# A nanobody against a Commensalibacter tRNA-binding protein

A histidine sits on one of the strands of this site, offering a ring to pack against and backbone groups to hydrogen bond with. It belongs to the target, a tRNA-binding protein from Commensalibacter. All structures and outcomes here are model predictions, and none comes from an experiment.

Target sequence: MANPSPSFSFDIRAGTIIDATANSSLGSYLLKVNFGSIIGIRTCVLHTAPHIRAESLLEKHVCAIINFPEYKKNIKTLNTILLCMPDTHGHYVPIQPDHCIPNGGSLFS

Starting nanobody: EVQLVESGGGLVQPGGSLRLSCAASGRTISDYATAWFRQAPGQEREFVAGILPGSTYPLYADSVRGRFTNSRDNSKNTLYLQMNSLRAEDTAVYYCAASGPFFVPELDDPDDYDYWGQGTLVTVSS

Modelled complex:
């Protein structure tokens, strides 16, 4: 007996941070991430350490869910969630590919 | 489902101390963002202190940093706010809050939290 409902799966893509703007004194940034010409540039939130400078975030390769259910942040509607893990101090660190991955590259297993 | 109950509020003189507690039930709060907010009459809720999911490092509003200590006891599923060197402007109803599952909030945005306690009144008389 199978009763399939509409399934939702996260679409996880590689991208490159091209802009970072401080969002609060609590160490959050609004990032613009380039996911290639088809997906385009998306806005994400990064919660990180207050001492991390915006310049150090530029050009980092990151992974994100690009089809997250829509949510609002700073009057913008967003659907992209950066994949992060807390470090030993509880500051979030973006997950990065080991090697250069083209922007928009898909996650496969 | 998380249910939150604050306690420990009261009347205190300036320079005094209070310890607030927020007992959580239903779910383990260590996997959720948790925060303390406060609201004075006629004001919007103001962030006081919070901890992101998976973190053990509290973050504080500038107005309370160095005076307040936020902590979490996971074995008791309870949040604590130790308030020292209290000032008249600390007078407010204090609320604990928790985010919903699978969401990492902006810590200082009350709209990002789904679960709220009823509040406990702290009065600092000068």
């Amino acid at each position: 007996m199978a009763n399939p409902s509409p399934s939702f799966s996260f679409d996880i893509r590689a991208g490159t941070i091209i802009d970072a703007t401080a969002n609060s004194s609590l160490g959050s940034y609004l990032l613009k991430v380039n996911f290639g010409s088809i997906i385009g540039i998306r806005t994400c939130v990064l919660h990180t350490a207050p001492h991390i400078r915006a310049e150090s975030l530029l050009e980092k390769h990151v992974c994100a869910i690009i089809n997250f259910p829509e949510y609002k942040k700073n009057i913008k509607t967003l659907n992209t969630i950066l994949l992060c893990m807390p470090d030993t101090h509880g500051h979030y660190v973006p997950i990065q590919p080991d090697h250069c991955i083209p922007n928009g590259g898909s996650l496969f297993s | 489902e998380v249910q939150l109950v604050e306690s420990g509020g009261g009347l205190v003189q300036p320079g005094g101390s209070l310890r607030l507690s927020c007992a959580a039930s239903g779910r383990t709060i260590s996997d959720y963002a948790t925060a303390w907010f406060r609201q004075a009459p006629g004001q919007e809720r103001e962030f006081v202190a919070g901890i992101l999911p998976g973190s053990t490092y509290p973050l504080y509003a500038d107005s309370v940093r160095g005076r307040f200590t936020n902590s979490r006891d996971n074995s008791k599923n309870t949040l604590y706010l130790q308030m020292n060197s209290l000032r008249a402007e600390d007078t407010a109803v204090y609320y604990c809050a928790a985010s919903g599952p699978f969401f990492v909030p902006e810590l200082d945005d009350p709209d990002d939290y789904d679960y709220w306690g009823q509040g406990t009144l702290v009065t600092v008389s000068s």

Numbering runs sequentially along each chain, without an antibody scheme. Substitutions are always in the nanobody, and each mutant is built on and compared with the incumbent, the best design so far.

## CDR2 and the middle of CDR3

The first mutant combines Thr56 to Asp in CDR2 with Pro105 to Leu in CDR3, and predicted affinity rises sharply. The start has no reliable pose, but now Leu105 rests on the target's Ile75 and Leu78, while Asp56 makes no lasting contact. Greasy packing and release from proline's backbone constraint plausibly help, though neither substitution is tested alone. Both carry forward.

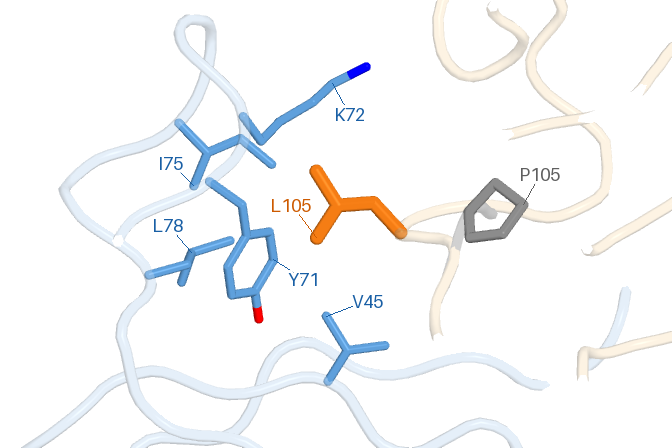
Pro105 to Leu near target Ile75 and Leu78, with the old binder overlaid on the new pose (old side chain gray, new orange, target blue). These views use one predicted model apiece and draw its polar contacts as dashes; some don't hold up in repeat predictions, and the text doesn't count them.

Pro53 to Glu in CDR2, paired with Leu105 to Gly, is predicted to destabilize the complex severely. Position 53 keeps its backbone hydrogen bond to target Tyr92. The pose shifts, and Gly105 bonds to target His47 through its backbone in place of binder Val104. Glycine has nothing to offer Ile75 and Leu78, a likely cost.

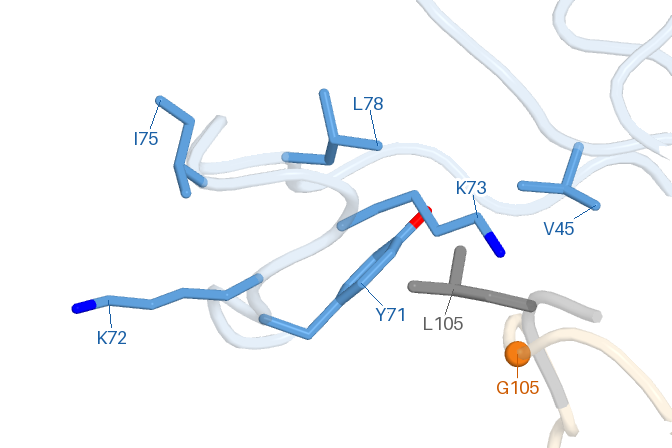
Leu105 to Gly, with target Tyr71, Ile75 and Leu78.

With Leu52 to Phe in CDR2 and Val104 to Ile in CDR3, predicted affinity is far lower. Phe52 still lies against the target's His47 and Tyr92, as leucine does, but the binder moves and position 104 loses its backbone bond to His47. Either larger side chain could be responsible.

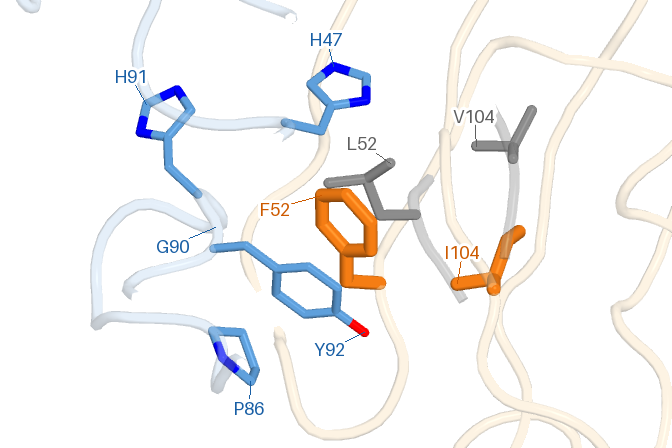
Leu52 to Phe and Val104 to Ile, with target His47, His91 and Tyr92.

## Around the target's His47 and Tyr92

Leu52 to Glu plus Asp112 to Leu in CDR3 underperforms badly in silico, and no dependable pose remains. Asp112 only grazes target Lys72 in the incumbent, so the stronger suspect is the carboxylate placed where leucine packs against His47 and Tyr92.

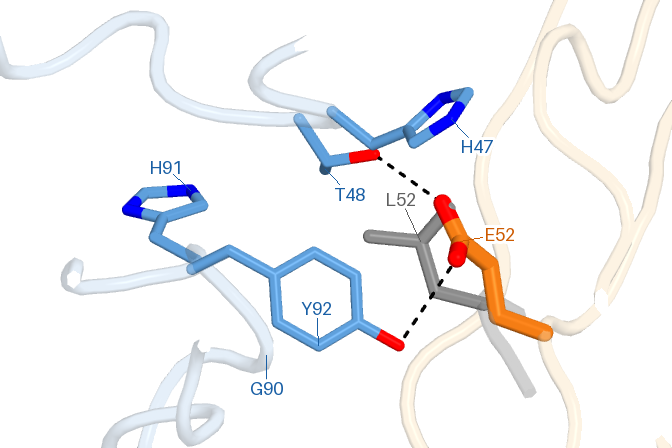
Leu52 to Glu, with target His47, His91 and Tyr92.

Next come Leu52 to Arg and Leu59 to Phe, both in CDR2, and predicted affinity falls steeply. Arg52 keeps leucine's ring contacts and hydrogen bonds to the target backbone at Leu26 and Gly90. Phe59 retains target His91 but loses Gly90. In the shifted pose, binder Tyr57 leaves target Thr88 and the Val104 backbone bond disappears, so the added polar contacts apparently fail to compensate.

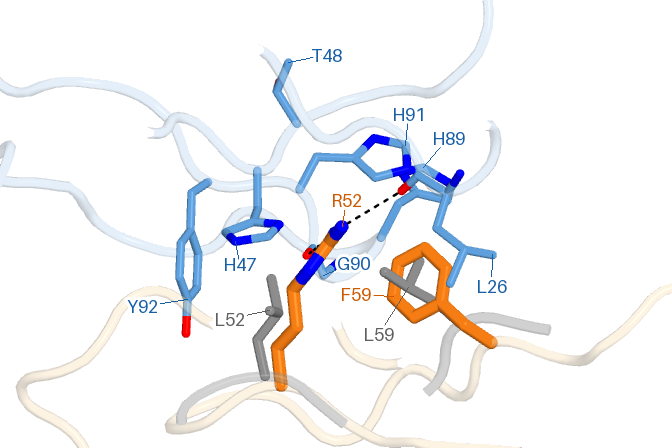
Leu52 to Arg and Leu59 to Phe, with target Leu26, His47, Gly90, His91 and Tyr92.

Another CDR2 pair, Leu52 to Pro and Tyr57 to Arg, gives much lower predicted affinity and no trustworthy pose. Proline may distort the backbone, while arginine replaces a ring that covers the target's Thr88 and His89.

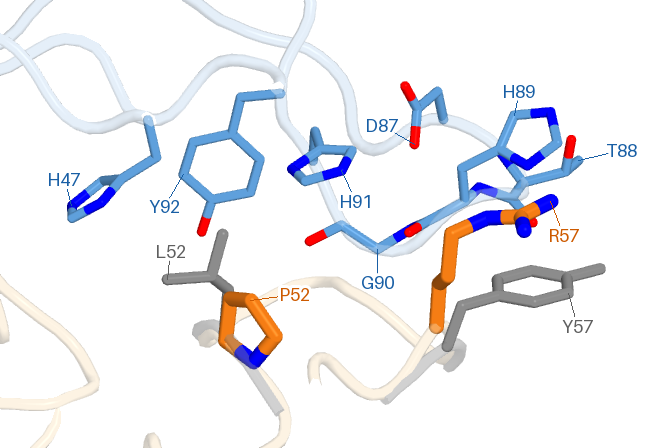
Leu52 to Pro and Tyr57 to Arg, overlaid on the earlier pose, with target His47, Thr88, His89 and Tyr92.

## The target's Tyr71 and the Gly90 turn

Gly54 to Ser in CDR2 with Phe103 to Ser in CDR3 is predicted to destabilize the complex greatly, leaving the pose uncertain. In the incumbent, Gly54 just brushes target Pro86 and Phe103 leans on target Tyr71. A small polar serine is probably a poor replacement for that ring, although losing glycine's flexibility could also matter.

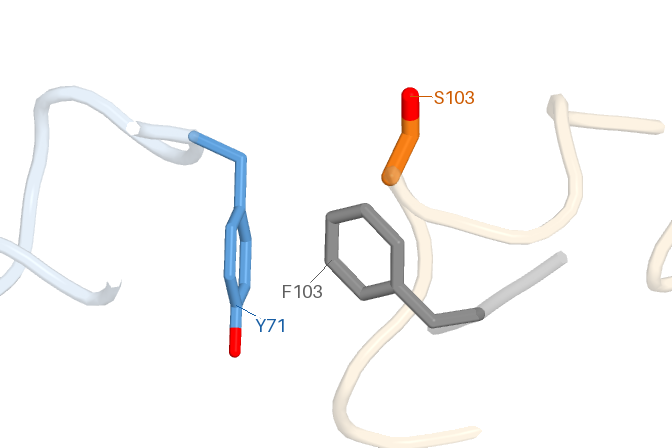
Phe103 to Ser, overlaid on the earlier pose, with target Tyr71.

For Pro53 to Ser with Leu59 to Lys, predicted affinity drops a long way. Ser53 keeps the backbone bond to target Tyr92 and adds a side-chain bond. Lys59 abandons the target's Gly90 and His91 for the backbone of Leu26 and Thr48, and the pose moves. Again, extra hydrogen bonds seem not to repay displaced packing.

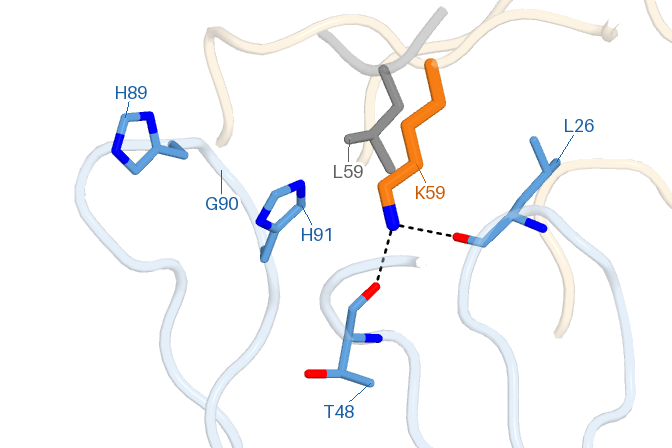
Leu59 to Lys, with target Leu26, Thr48, Gly90 and His91.

## The target's Asn23 loop and the Gly90 turn

Ile29 to Leu in CDR1 together with Glu106 to Arg in CDR3 outperforms the incumbent in silico. Position 29 has no persistent target contact before or after, and Arg106 lies against target Asn23 just as the glutamate does. These contacts do not explain the gain. Both substitutions carry forward.

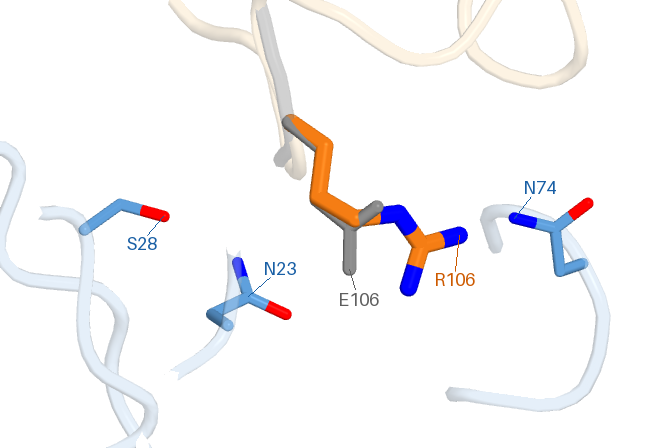
Glu106 to Arg, with target Asn23, Ser28 and Asn74.

Combining Ser55 to Trp in CDR2 with Leu59 to His makes predicted affinity much lower. Where serine hardly reaches the target, Trp55 covers Gly90, His91 and Tyr92 and bonds to the Gly90 backbone. His59, however, leaves that turn and only skims target Leu26, while binder Tyr57 loses Thr88. The tryptophan may be crowding its neighbors.

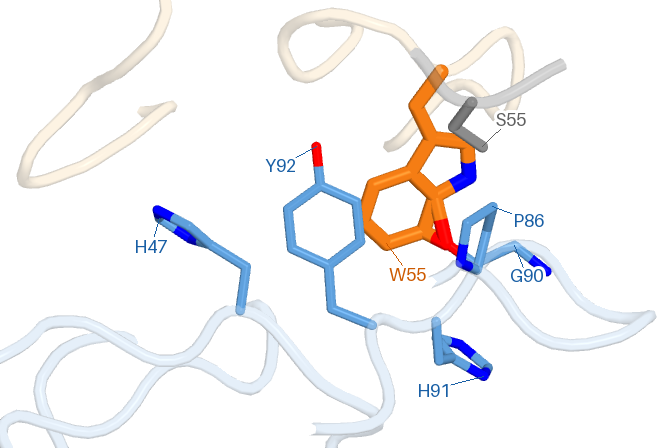
Ser55 to Trp, with target Gly90, His91 and Tyr92.

Leu59 to Ile plus Asp108 to Met in CDR3 is predicted to destabilize the complex heavily, with no credible pose. The incumbent's Leu59 fits against target Gly90 and His91, and its Asp108 against Leu26. Isoleucine branches closer to the backbone and may fit poorly, but methionine could share the blame.

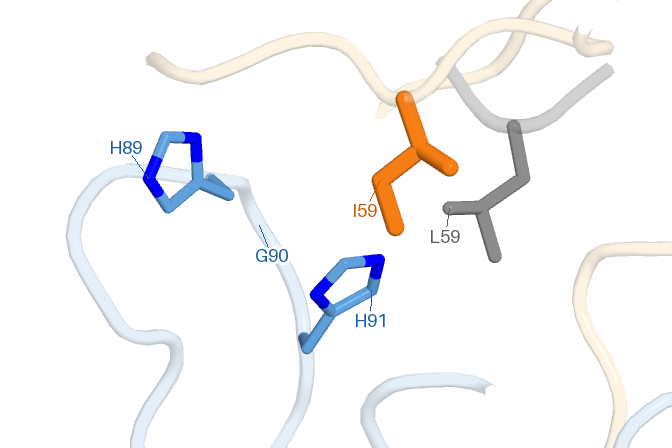
Leu59 to Ile, with target His89, Gly90 and His91.

Leu59 to Ile returns alongside Asp114 to Ser in CDR3, and predicted affinity again plunges. No reliable pose emerges. Serine cannot form the salt bridge that Asp114 makes with target Lys73, although isoleucine is the factor common to both mutants.

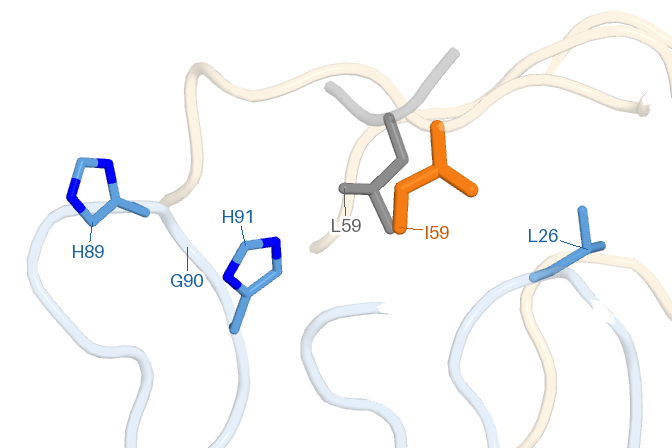
Leu59 to Ile, with target Leu26, Gly90 and His91.

## CDR3 and the face around target Lys73

A mutant carrying Leu52 to His and Gly100 to Leu in CDR3 underperforms by a wide margin in silico. Its pose is unresolved. Histidine brings polarity to leucine's spot on the target's His47 and Tyr92, and Leu100 adds bulk where glycine only just meets target Lys73. Either might disrupt the fit.

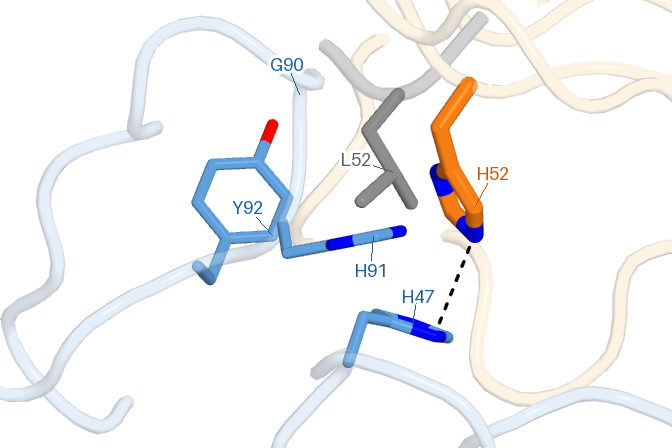
Leu52 to His, with target His47, His91 and Tyr92.

Under Leu59 to Met and Leu105 to Gly, predicted affinity is far lower. Met59 trades the Gly90 turn for target Leu26. In this incumbent, Leu105 makes a backbone bond to target Asn23, whereas Gly105 bonds to His47, again replacing binder Val104. Binder Phe103 also leaves target Tyr71. Seeing the same swap with both Gly105 mutants suggests that glycine lets the loop slip.

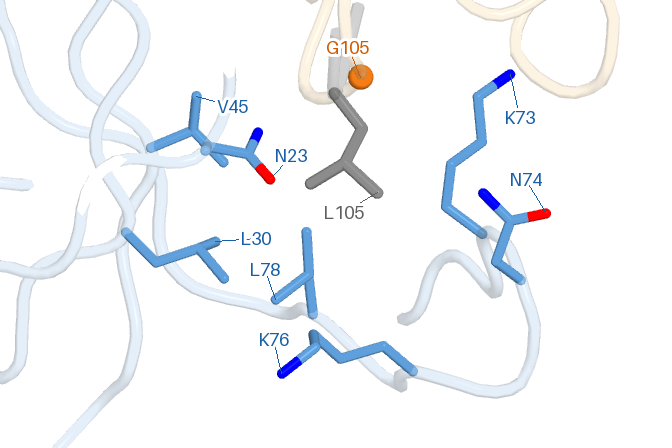
Leu105 to Gly, with target Asn23, Leu30, Val45 and Leu78.

Phe103 to Ile with Asp111 to Lys, both in CDR3, leaves predicted affinity essentially unchanged. Ile103 keeps target Tyr71 and also reaches Ile81, and position 111 stays at the fringe by target Asn74. Given the earlier serine mutant, position 103 seems to need hydrophobic bulk, though not necessarily a ring. The incumbent stays.

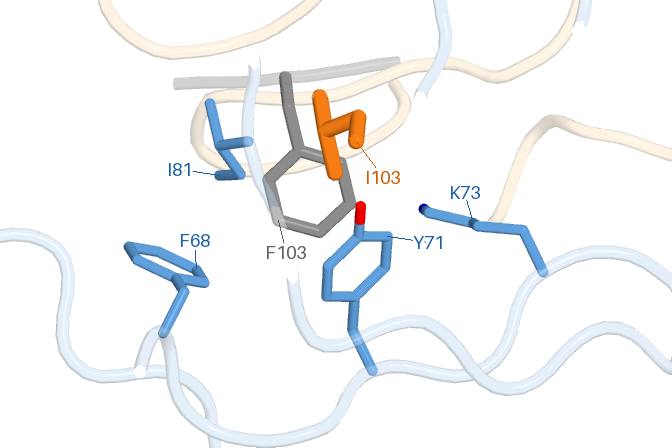
Phe103 to Ile, with target Phe68, Tyr71 and Ile81.

Leu105 to Tyr with Asp111 to Gln is predicted to stabilize the complex. Tyr105 preserves the backbone bond to target Asn23 and spreads across Leu30, Val45, Tyr71, Lys76 and Leu78, while binder Arg106 gains a hydrogen bond to Asn23. Gln111 remains peripheral, so the likelier cause is the broad ring covering a mostly nonpolar patch. Both substitutions carry forward.

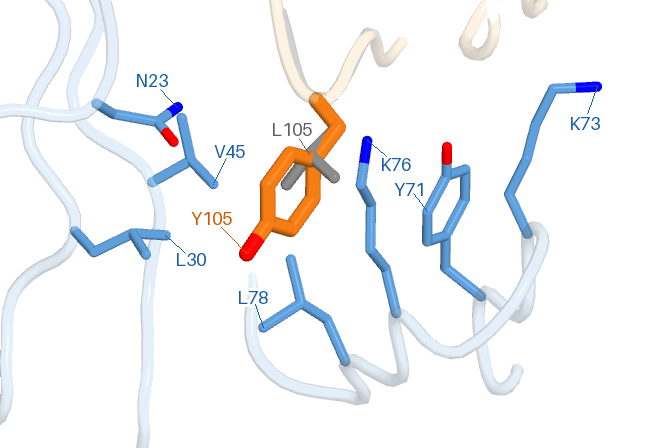
Leu105 to Tyr, with target Leu30, Val45, Tyr71, Lys76 and Leu78.

With Val104 to Leu and Tyr105 to Leu, predicted affinity falls. Leu104 keeps the backbone bond to target His47 and adds packing there. Leu105 still bonds to Asn23 and touches Lys73 and Lys76, but gives up the target's Leu30, Val45, Tyr71 and Leu78. That fits a preference for tyrosine, though the effect of Leu104 cannot be separated.

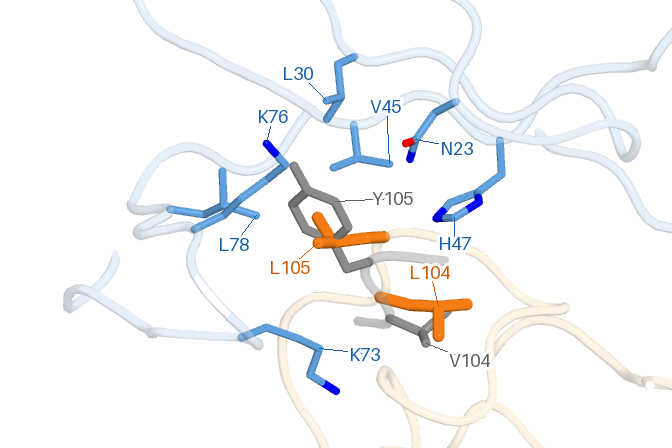
Val104 to Leu and Tyr105 to Leu, with target Leu30, Val45, His47, Lys76 and Leu78.

## What the target wants from a binder

The best design carries Ile29 to Leu, Thr56 to Asp, Pro105 to Tyr, Glu106 to Arg and Asp111 to Gln. It has a confidently modelled interface and far higher predicted affinity than the start.

Final nanobody: EVQLVESGGGLVQPGGSLRLSCAASGRTLSDYATAWFRQAPGQEREFVAGILPGSDYPLYADSVRGRFTNSRDNSKNTLYLQMNSLRAEDTAVYYCAASGPFFVYRLDDPQDYDYWGQGTLVTVSS

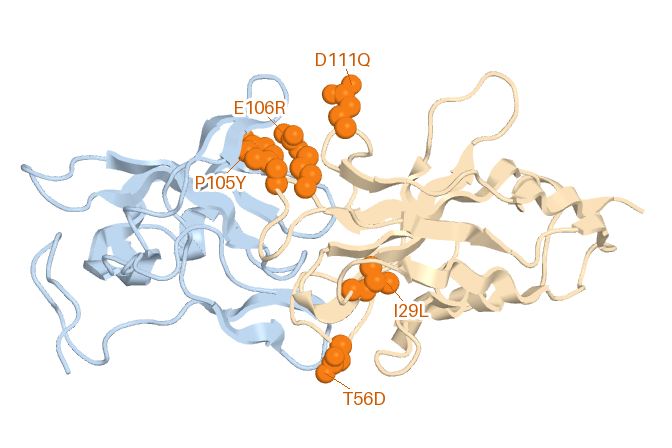
The final complex, target pale blue and binder pale orange, with side chains that differ from the start as orange spheres.

In CDR2, the predictions favor leucine at 52 against the target's His47, His91 and Tyr92, leucine at 59 on Gly90 and His91, and Tyr57 over Thr88 and His89. Every replacement of these fares much worse, though always with a second substitution present. Binder Pro53 adds a backbone bond to Tyr92.

In CDR3, they favor a sizeable hydrophobe at 103 beside target Tyr71, Val104 with its backbone bonded to His47, and tyrosine at 105 across the Leu30, Val45 and Leu78 patch. Around this core, binder Arg106 bonds to target Asn23, despite lying near the like charge of Lys76. Binder Phe47, Leu107 and Asp108 cover target Leu26, and the binder's aspartates pair with target lysines: Asp109 and Asp112 with Lys76, Asp114 with Lys73.

The predictions argue against glycine at 105, serine at 103, and charged or reshaped side chains at 52 and 59, even when these bring new hydrogen bonds.